Interviewer: The target is a DUF4242 domain-containing protein from Natrialbaceae, and its site sets charged side chains beside a hydrophobic patch. A binder has to cover the oily surface while giving the polar groups partners to replace water. We start from a nanobody, with both chains numbered sequentially rather than by an antibody scheme.

Target sequence: MSEPELEDFLILRDLDEPLSGETFEAAAEGSVDAVQDLKDEGVGIRWVKSDVRTQQDGAVVGTVCHFQAEDEDTLYKHADRAGLPVTRIDRHGKTLANE

Starting nanobody: QVQLVESGGGLVQAGGSLRLSCAASGSIPRILKSGWYRQAPGKERELVAAIYQLGDIKYADSVKGRFTISRDNAKNTVYLQMNSLKPEDTAVYYCNFRIAVSFSSFAPSEDYWGKGTPVTVSS

Structure prediction before any mutation:
């Protein structure tokens, strides 16, 4: 098995209009399959987690997704296959938190 | 309402070539994926090739290097150039379009399928 070095990224995804939680889940179904398809092709990618951003009424306005990948281009490839928007991709820095 | 029109199938000798075309018409907000699947008798339908909205392409291992997928976005048409055909490529080929239900940048989608075009590769 090839062992590419993976880097950590944060992906901001903004929706152009808010979606109900149900509609968001239906629209997001392709992400898991897209990750697996890329892994099957030998591409280094791992979905660590996604935080969902909502309005006060619960409507989804976007996500912040933490992925590990070979490079930024891999994340654009994943987004294309999954039908996901990409607003910006940044490298994942350290986490600041209260104790 | 989306209609798909396929063409280009038929009978060909091994080593030959065919080019399939599939045009989508109707209300088409955004095409997220277009491509070709095939189904041989007694087998499950399998992906042959797909092009995604921004241009990423996937091929089945069995056709890499022999088949080329392309598209014309202005005509909502996807093409499959099939070269070096083998008897194992004999199947009914179905075009597939995955189309978003709205113009929103992130929306649910629906899969549309052609009626299928038979391809027979004789030895």
């Amino acid at each position: 098995m090839s062992e590419p070095e993976l880097e950590d990224f944060l992906i901001l995804r903004d929706l152009d209009e808010p979606l109900s939680g149900e509609t968001f889940e239906a629209a997001a179904e392709g992400s898991v399959d897209a990750v697996q398809d890329l892994k099957d092709e030998g591409v280094g990618i791992r979905w660590v987690k996604s935080d969902v951003r909502t309005q006060q009424d619960g409507a989804v306005v976007g996500t912040v997704c933490h992925f590990q990948a070979e490079d930024e281009d891999t994340l654009y490839k994943h987004a294309d296959r999954a039908g996901l928007p990409v607003t910006r991709i940044d490298r994942h820095g350290k986490t600041l938190a209260n104790e | 309402q989306v209609q798909l029109v396929e063409s280009g199938g038929g009978l060909v000798q091994a080593g030959g070539s065919l080019r399939l075309s599939c045009a989508a018409s109707g209300s088409i907000p955004r095409i997220l994926k277009s491509g070709w699947y095939r189904q041989a008798p007694g087998k499950e339908r399998e992906l042959v090739a797909a092009i995604y909205q921004l241009g990423d392409i996937k091929y089945a291992d069995s056709v890499k290097g022999r088949f080329t997928i392309s598209r014309d976005n202005a005509k909502n048409t996807v093409y499959l150039q099939m070269n070096s055909l083998k008897p194992e490529d004999t199947a009914v080929y179905y075009c597939n379009f995955r189309i978003a239900v709205s113009f929103s940048s992130f929306a649910p989608s629906e899969d549309y399928w052609g009626k299928g075009t038979p391809v027979t590769v004789s030895s």

How do they meet?

Designer: All structures and outcomes here are computed, and none has been measured. The binder's CDR2 loop lies against a target helix carrying Lys77, Asp80 and Arg81. Its CDR3 loop touches the target's Asp16 and Glu17, and sets Phe106 into a patch that includes the target's Leu15, Phe24, Ala27 and Leu84.

Interviewer: Each variant changes the binder and is compared with the parent, the best design so far. Is Y52W, in CDR2, predicted to be an improvement?

Designer: No, it is roughly equal, so Tyr52 stays. Tyrosine rests against the target's Arg81, and the larger tryptophan also reaches Asp80, with no evident benefit.

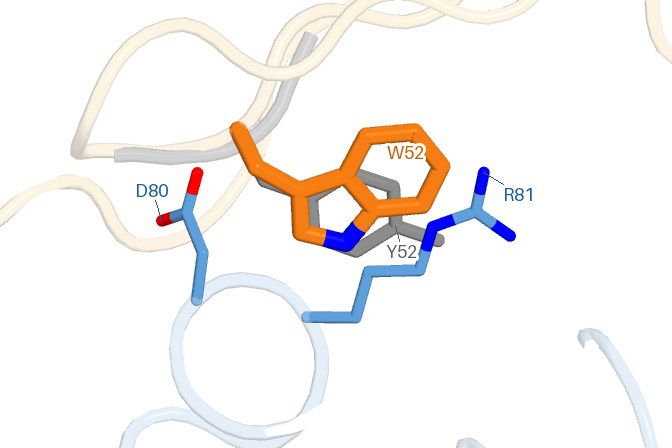
Close-up of Y52W with target Asp80 and Arg81, showing the old side chain in gray, the new in orange and the target's residues in blue. Here and below, any dashes link polar atoms that lie close in one sampled model; the text counts only contacts that most of the models share.

Interviewer: Which way do Q53K in CDR2 and A107I in CDR3 shift predicted affinity?

Designer: Sharply downward. In the parent, Gln53's backbone hydrogen-bonds to the target's Asp80, and Ala107 grazes Ala27. The variant has no reliable docked position, so I can't tell whether the added charge or the added bulk is responsible.

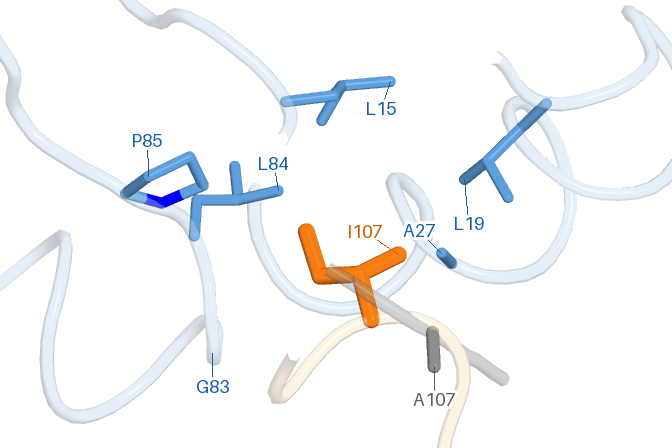
Close-up of A107I with target Leu15, Leu19, Ala27 and Leu84.

Interviewer: Are F103D and S104G, both in CDR3, expected to increase affinity?

Designer: No real change is expected, and neither is kept. Phe103 only brushes the target's Asp16, and aspartate finds no lasting partner. Gly104 gives up serine's hydrogen bond and packing with Glu17, which suggests those contacts are dispensable here.

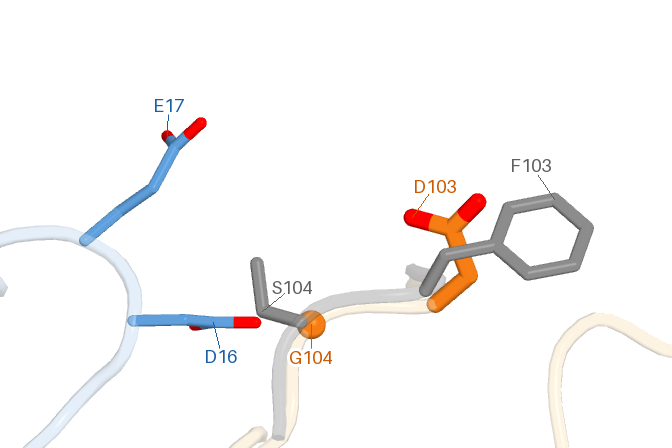
Close-up of F103D and S104G with target Asp16 and Glu17.

Interviewer: Does D56Q in CDR2 with P108F in CDR3 improve on the parent?

Designer: No, the prediction is a large step backward. Asp56 forms salt bridges with the target's Lys77 and Arg81, while Pro108 sits against Thr23 and Ala27. The variant cannot be placed with confidence. Losing the negative charge could explain that, but so could fitting a large ring against the helix.

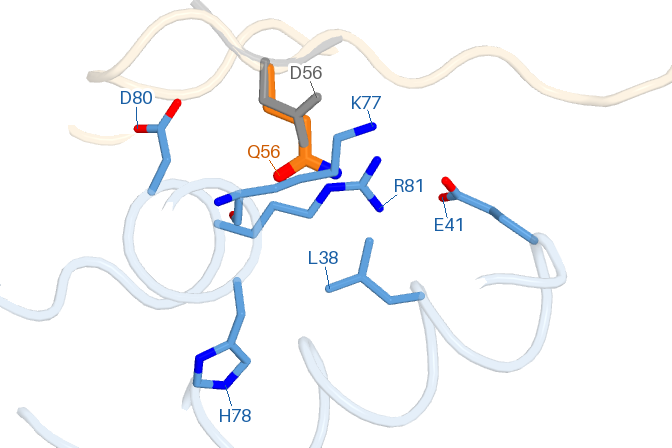
Close-up of D56Q, laid onto the earlier design's pose, with target Lys77, Asp80 and Arg81.

Interviewer: Where does affinity go with Y52W and I57W together in CDR2?

Designer: Upward, by prediction, and this becomes the parent. Trp52 lies against the target's Asp80 and Arg81 and now hydrogen-bonds to Arg81's backbone, using a ring NH that can act as a donor. Position 57 only skims Arg81 with either residue. Since Y52W alone is neutral, Trp57 may help indirectly.

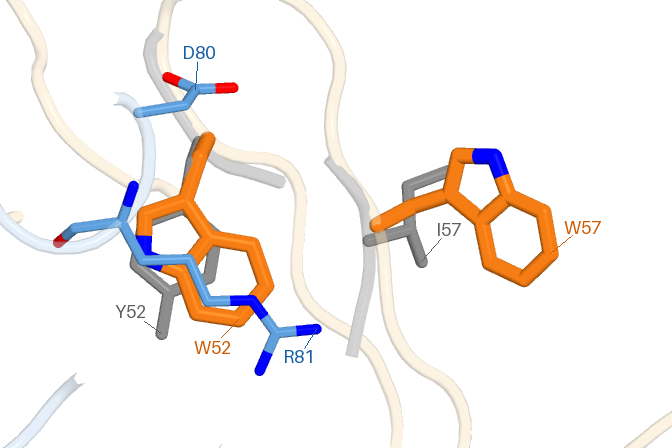
Close-up of Y52W and I57W with target Asp80 and Arg81.

Interviewer: Should we expect higher affinity from F106L in CDR3?

Designer: Yes, an increase is expected, and Leu106 is carried forward. It keeps the target's Leu15, Phe24, Ala27 and Leu84, gains Leu19, and lets go of Ala28, Gly83 and Pro85. The binder's Ser105 also loses a backbone hydrogen bond to Asp16. My inference is that leucine's flexible, branched shape suits the patch better than a flat ring.

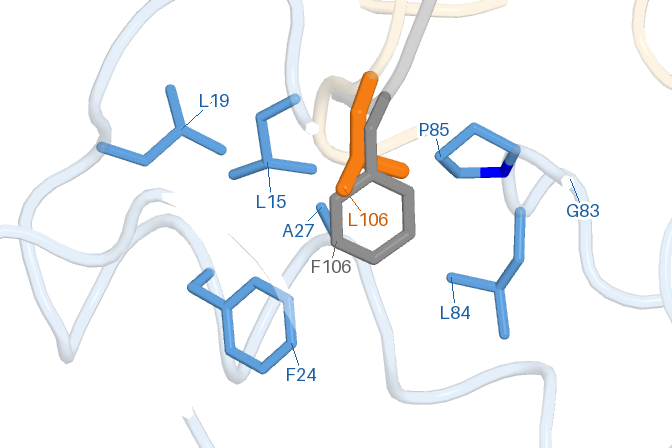
Close-up of F106L with target Leu15, Leu19, Phe24, Ala27 and Leu84.

Interviewer: Is L106G a predicted improvement?

Designer: No, it is far worse. Glycine has no side chain to bury and hardly reaches the patch that leucine fills. The binder gains contacts elsewhere, Leu32 with Gly83, Ser104 with Glu17 and Ser105 with Asp16, but these apparently cannot replace a hydrophobic anchor.

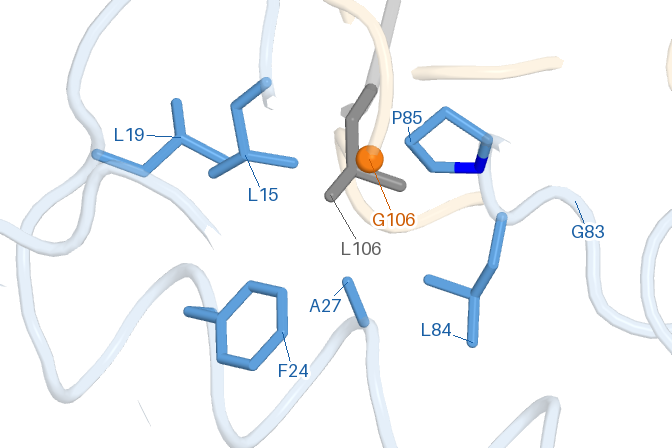
Close-up of L106G with target Leu15, Leu19, Phe24, Ala27 and Leu84.

Interviewer: Which direction do you predict for W57I in CDR2 with V101S in CDR3?

Designer: Neither; affinity is likely unchanged, and the parent stands. Position 57 still only grazes the target's Arg81, and position 101 has no persistent contact either way. The binder's Ser104 gains packing with Glu17, and Ser105 gains hydrogen bonds with Asp16. Trp57 therefore looks inessential in this setting, and the contacts leave its earlier role unclear.

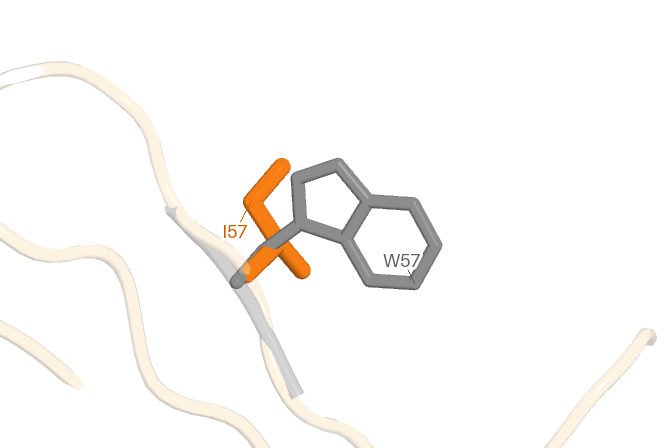
Close-up of W57I, with no target residue near enough to be drawn.

Interviewer: Is F103G, in CDR3, expected to raise affinity?

Designer: Yes, a rise is expected, giving a new parent. Phe103 has no stable contact, and glycine merely brushes the target's Asp16. Next door, Ser104 gains packing with Glu17 and Ser105 gains hydrogen bonds with Asp16. Glycine may let the loop settle, but the previous variant gains the same contacts without improving, so they aren't a full explanation.

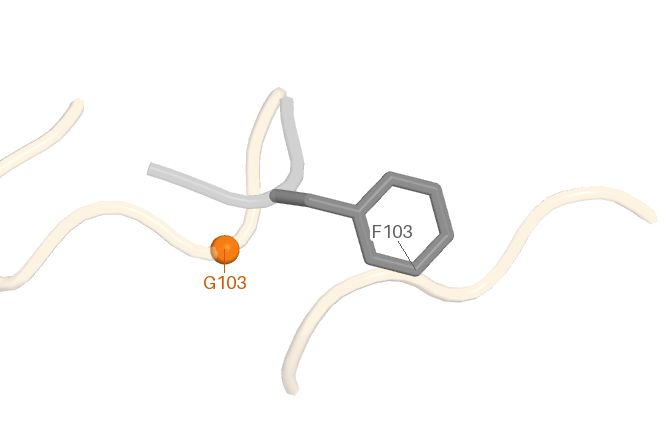
Close-up of F103G, with no target residue near enough to be drawn.

Interviewer: Does L106I with A107V beat that parent?

Designer: No, it is predicted to fall far behind. Ile106 loses the target's Phe24 and picks up Pro85, while Val107, like alanine, just touches Ala27. The binder's two serines also lose some contact with Asp16 and Glu17. Both new residues branch close to the backbone and may strain the loop, though neither can be blamed alone.

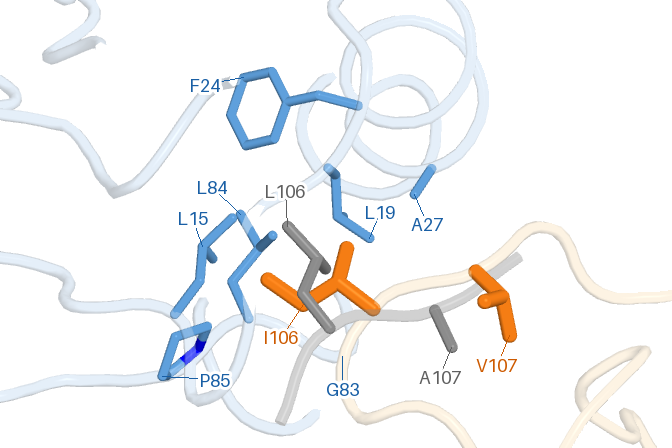
Close-up of L106I and A107V with target Leu15, Leu19, Phe24, Ala27 and Pro85.

Interviewer: How does G55L, in CDR2, shift affinity?

Designer: Downward; affinity likely drops. Gly55's backbone hydrogen-bonds to the target's Asp80, whereas leucine makes only glancing contact. The binder's Asp56 also loses its salt bridge with Lys77. Glycine allows backbone angles that other residues resist, so leucine probably distorts this turn.

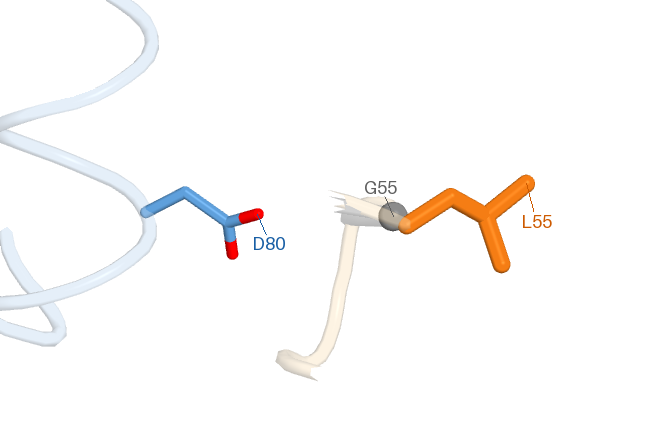
Close-up of G55L with target Asp80.

Interviewer: Is an increase expected from S105Y in CDR3?

Designer: No, a decrease is expected. Tyrosine keeps packing and a backbone hydrogen bond with the target's Asp16 and reaches Pro85, but loses serine's other hydrogen bonds to Asp16. Farther away, the binder's Pro108 leaves Thr23 and Ala26, and Asp56 loses its Lys77 salt bridge while gaining packing on Asp80. The large ring seems to shift the whole fit.

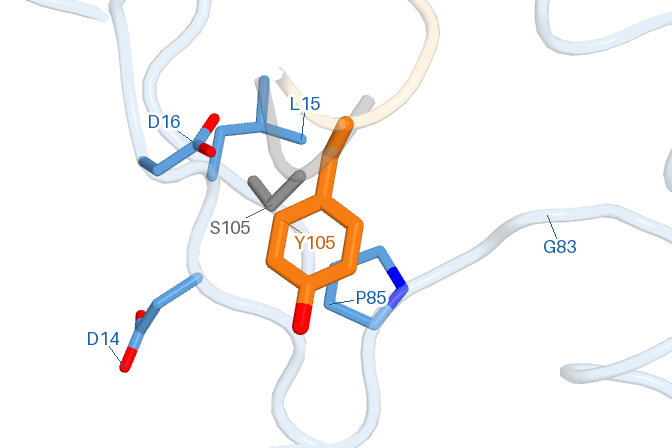
Close-up of S105Y with target Asp16 and Pro85.

Interviewer: Are S104G and S105P together predicted to improve on the parent?

Designer: No, they are a major step backward. Gly104 loses the target's Glu17. Pro105 packs there instead, but has neither a hydroxyl nor a backbone NH, and the hydrogen bonds to Asp16 vanish. Asp56 and Pro108 lose the same contacts as with tyrosine. An earlier variant tolerates S104G, so I suspect proline, though this pair doesn't isolate it.

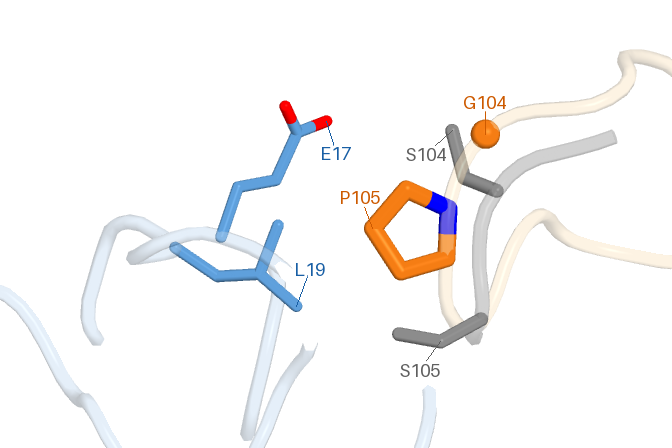
Close-up of S104G and S105P, with the old binder laid onto the new pose, beside target Glu17 and Leu19.

Interviewer: Which way does L106F move predicted affinity?

Designer: Downward. Phenylalanine keeps all of leucine's partners and adds the target's Ala28, Gly83 and Pro85, but the binder's Ser105 loses packing with Asp16 and a hydrogen bond to its backbone. This agrees with the earlier comparison: fit seems to matter more than how much the side chain touches.

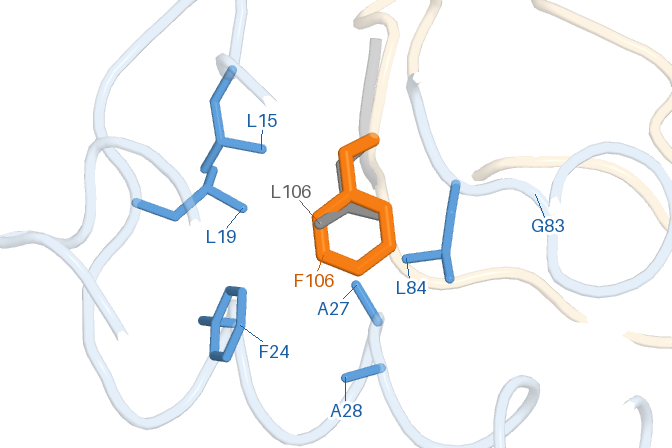
Close-up of L106F with target Leu15, Leu19, Phe24, Ala27, Ala28 and Leu84.

Interviewer: Is W52Q, in CDR2, expected to strengthen binding?

Designer: No, a large decrease is expected. Trp52 lies against the target's Asp80 and Arg81, and with glutamine no dependable pose emerges. Since tyrosine also serves here, the position probably needs a broad aromatic face, a common partner for arginine.

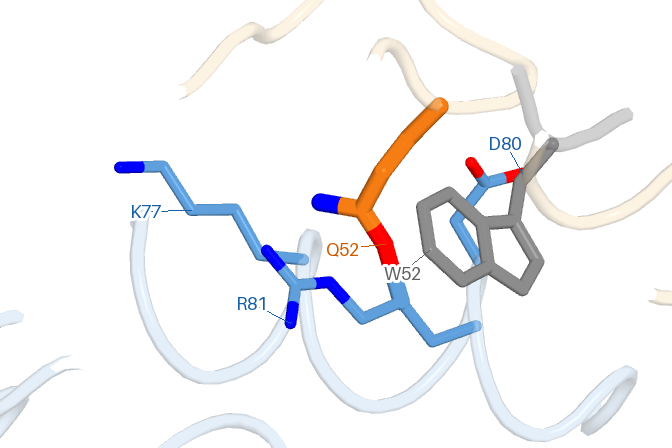
Close-up of W52Q with target Lys77, Asp80 and Arg81.

Interviewer: Is P108L, in CDR3, predicted to be better than the parent?

Designer: No, roughly equal, so proline stays. Both residues cover the target's Thr23, Ala26 and Ala27, and the binder's Trp57 gains a backbone hydrogen bond to Arg81. This stretch of helix seems to accept either modest nonpolar side chain.

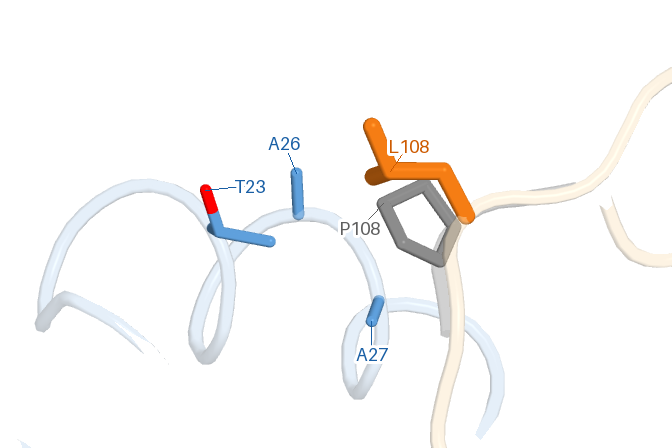
Close-up of P108L with target Thr23, Ala26 and Ala27.

Interviewer: What shift do you predict for S104A in CDR3?

Designer: None; affinity is likely unchanged, and serine stays. Alanine still rests on the target's Glu17 but cannot make the hydroxyl's hydrogen bond. That bond may be worth little because water can satisfy glutamate just as well.

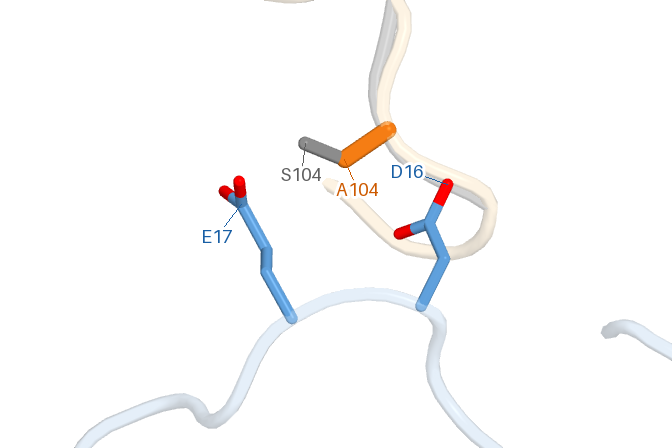
Close-up of S104A with target Asp16 and Glu17.

Interviewer: Which design comes out best overall?

Designer: The one carrying Y52W, I57W, F103G and F106L. It is predicted to bind far better than the start, with a confidently modelled interface.

Its sequence: QVQLVESGGGLVQAGGSLRLSCAASGSIPRILKSGWYRQAPGKERELVAAIWQLGDWKYADSVKGRFTISRDNAKNTVYLQMNSLKPEDTAVYYCNFRIAVSGSSLAPSEDYWGKGTPVTVSS

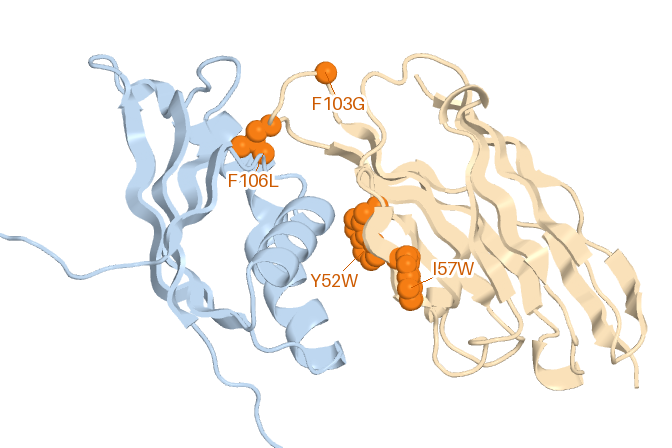
The final complex, with the target in pale blue, the binder in pale orange and the side chains that differ from the start as orange spheres.

Interviewer: What does this target want from a binder?

Designer: The predictions favor two anchors. In CDR2, an aromatic residue at 52 lies against the target's Arg81, and the backbone of residues 53 to 56 hydrogen-bonds to Asp80, with glycine preferred at 55. The binder's Asp56 pairs with Lys77 and Arg81, and its Lys58 with Glu41, though neither charge is tested alone.

In CDR3, they favor leucine at 106 in the hydrophobic patch, serine at 105 to bond with the target's Asp16, and glycine over phenylalanine at 103. Position 104 accepts serine or alanine, and 108 accepts proline or leucine.

They disfavor glutamine at 52, leucine at 55, tyrosine at 105, and either emptying position 106 or filling it with phenylalanine. Proline at 105 and larger residues at 107 also warrant caution, though they appear only in paired changes.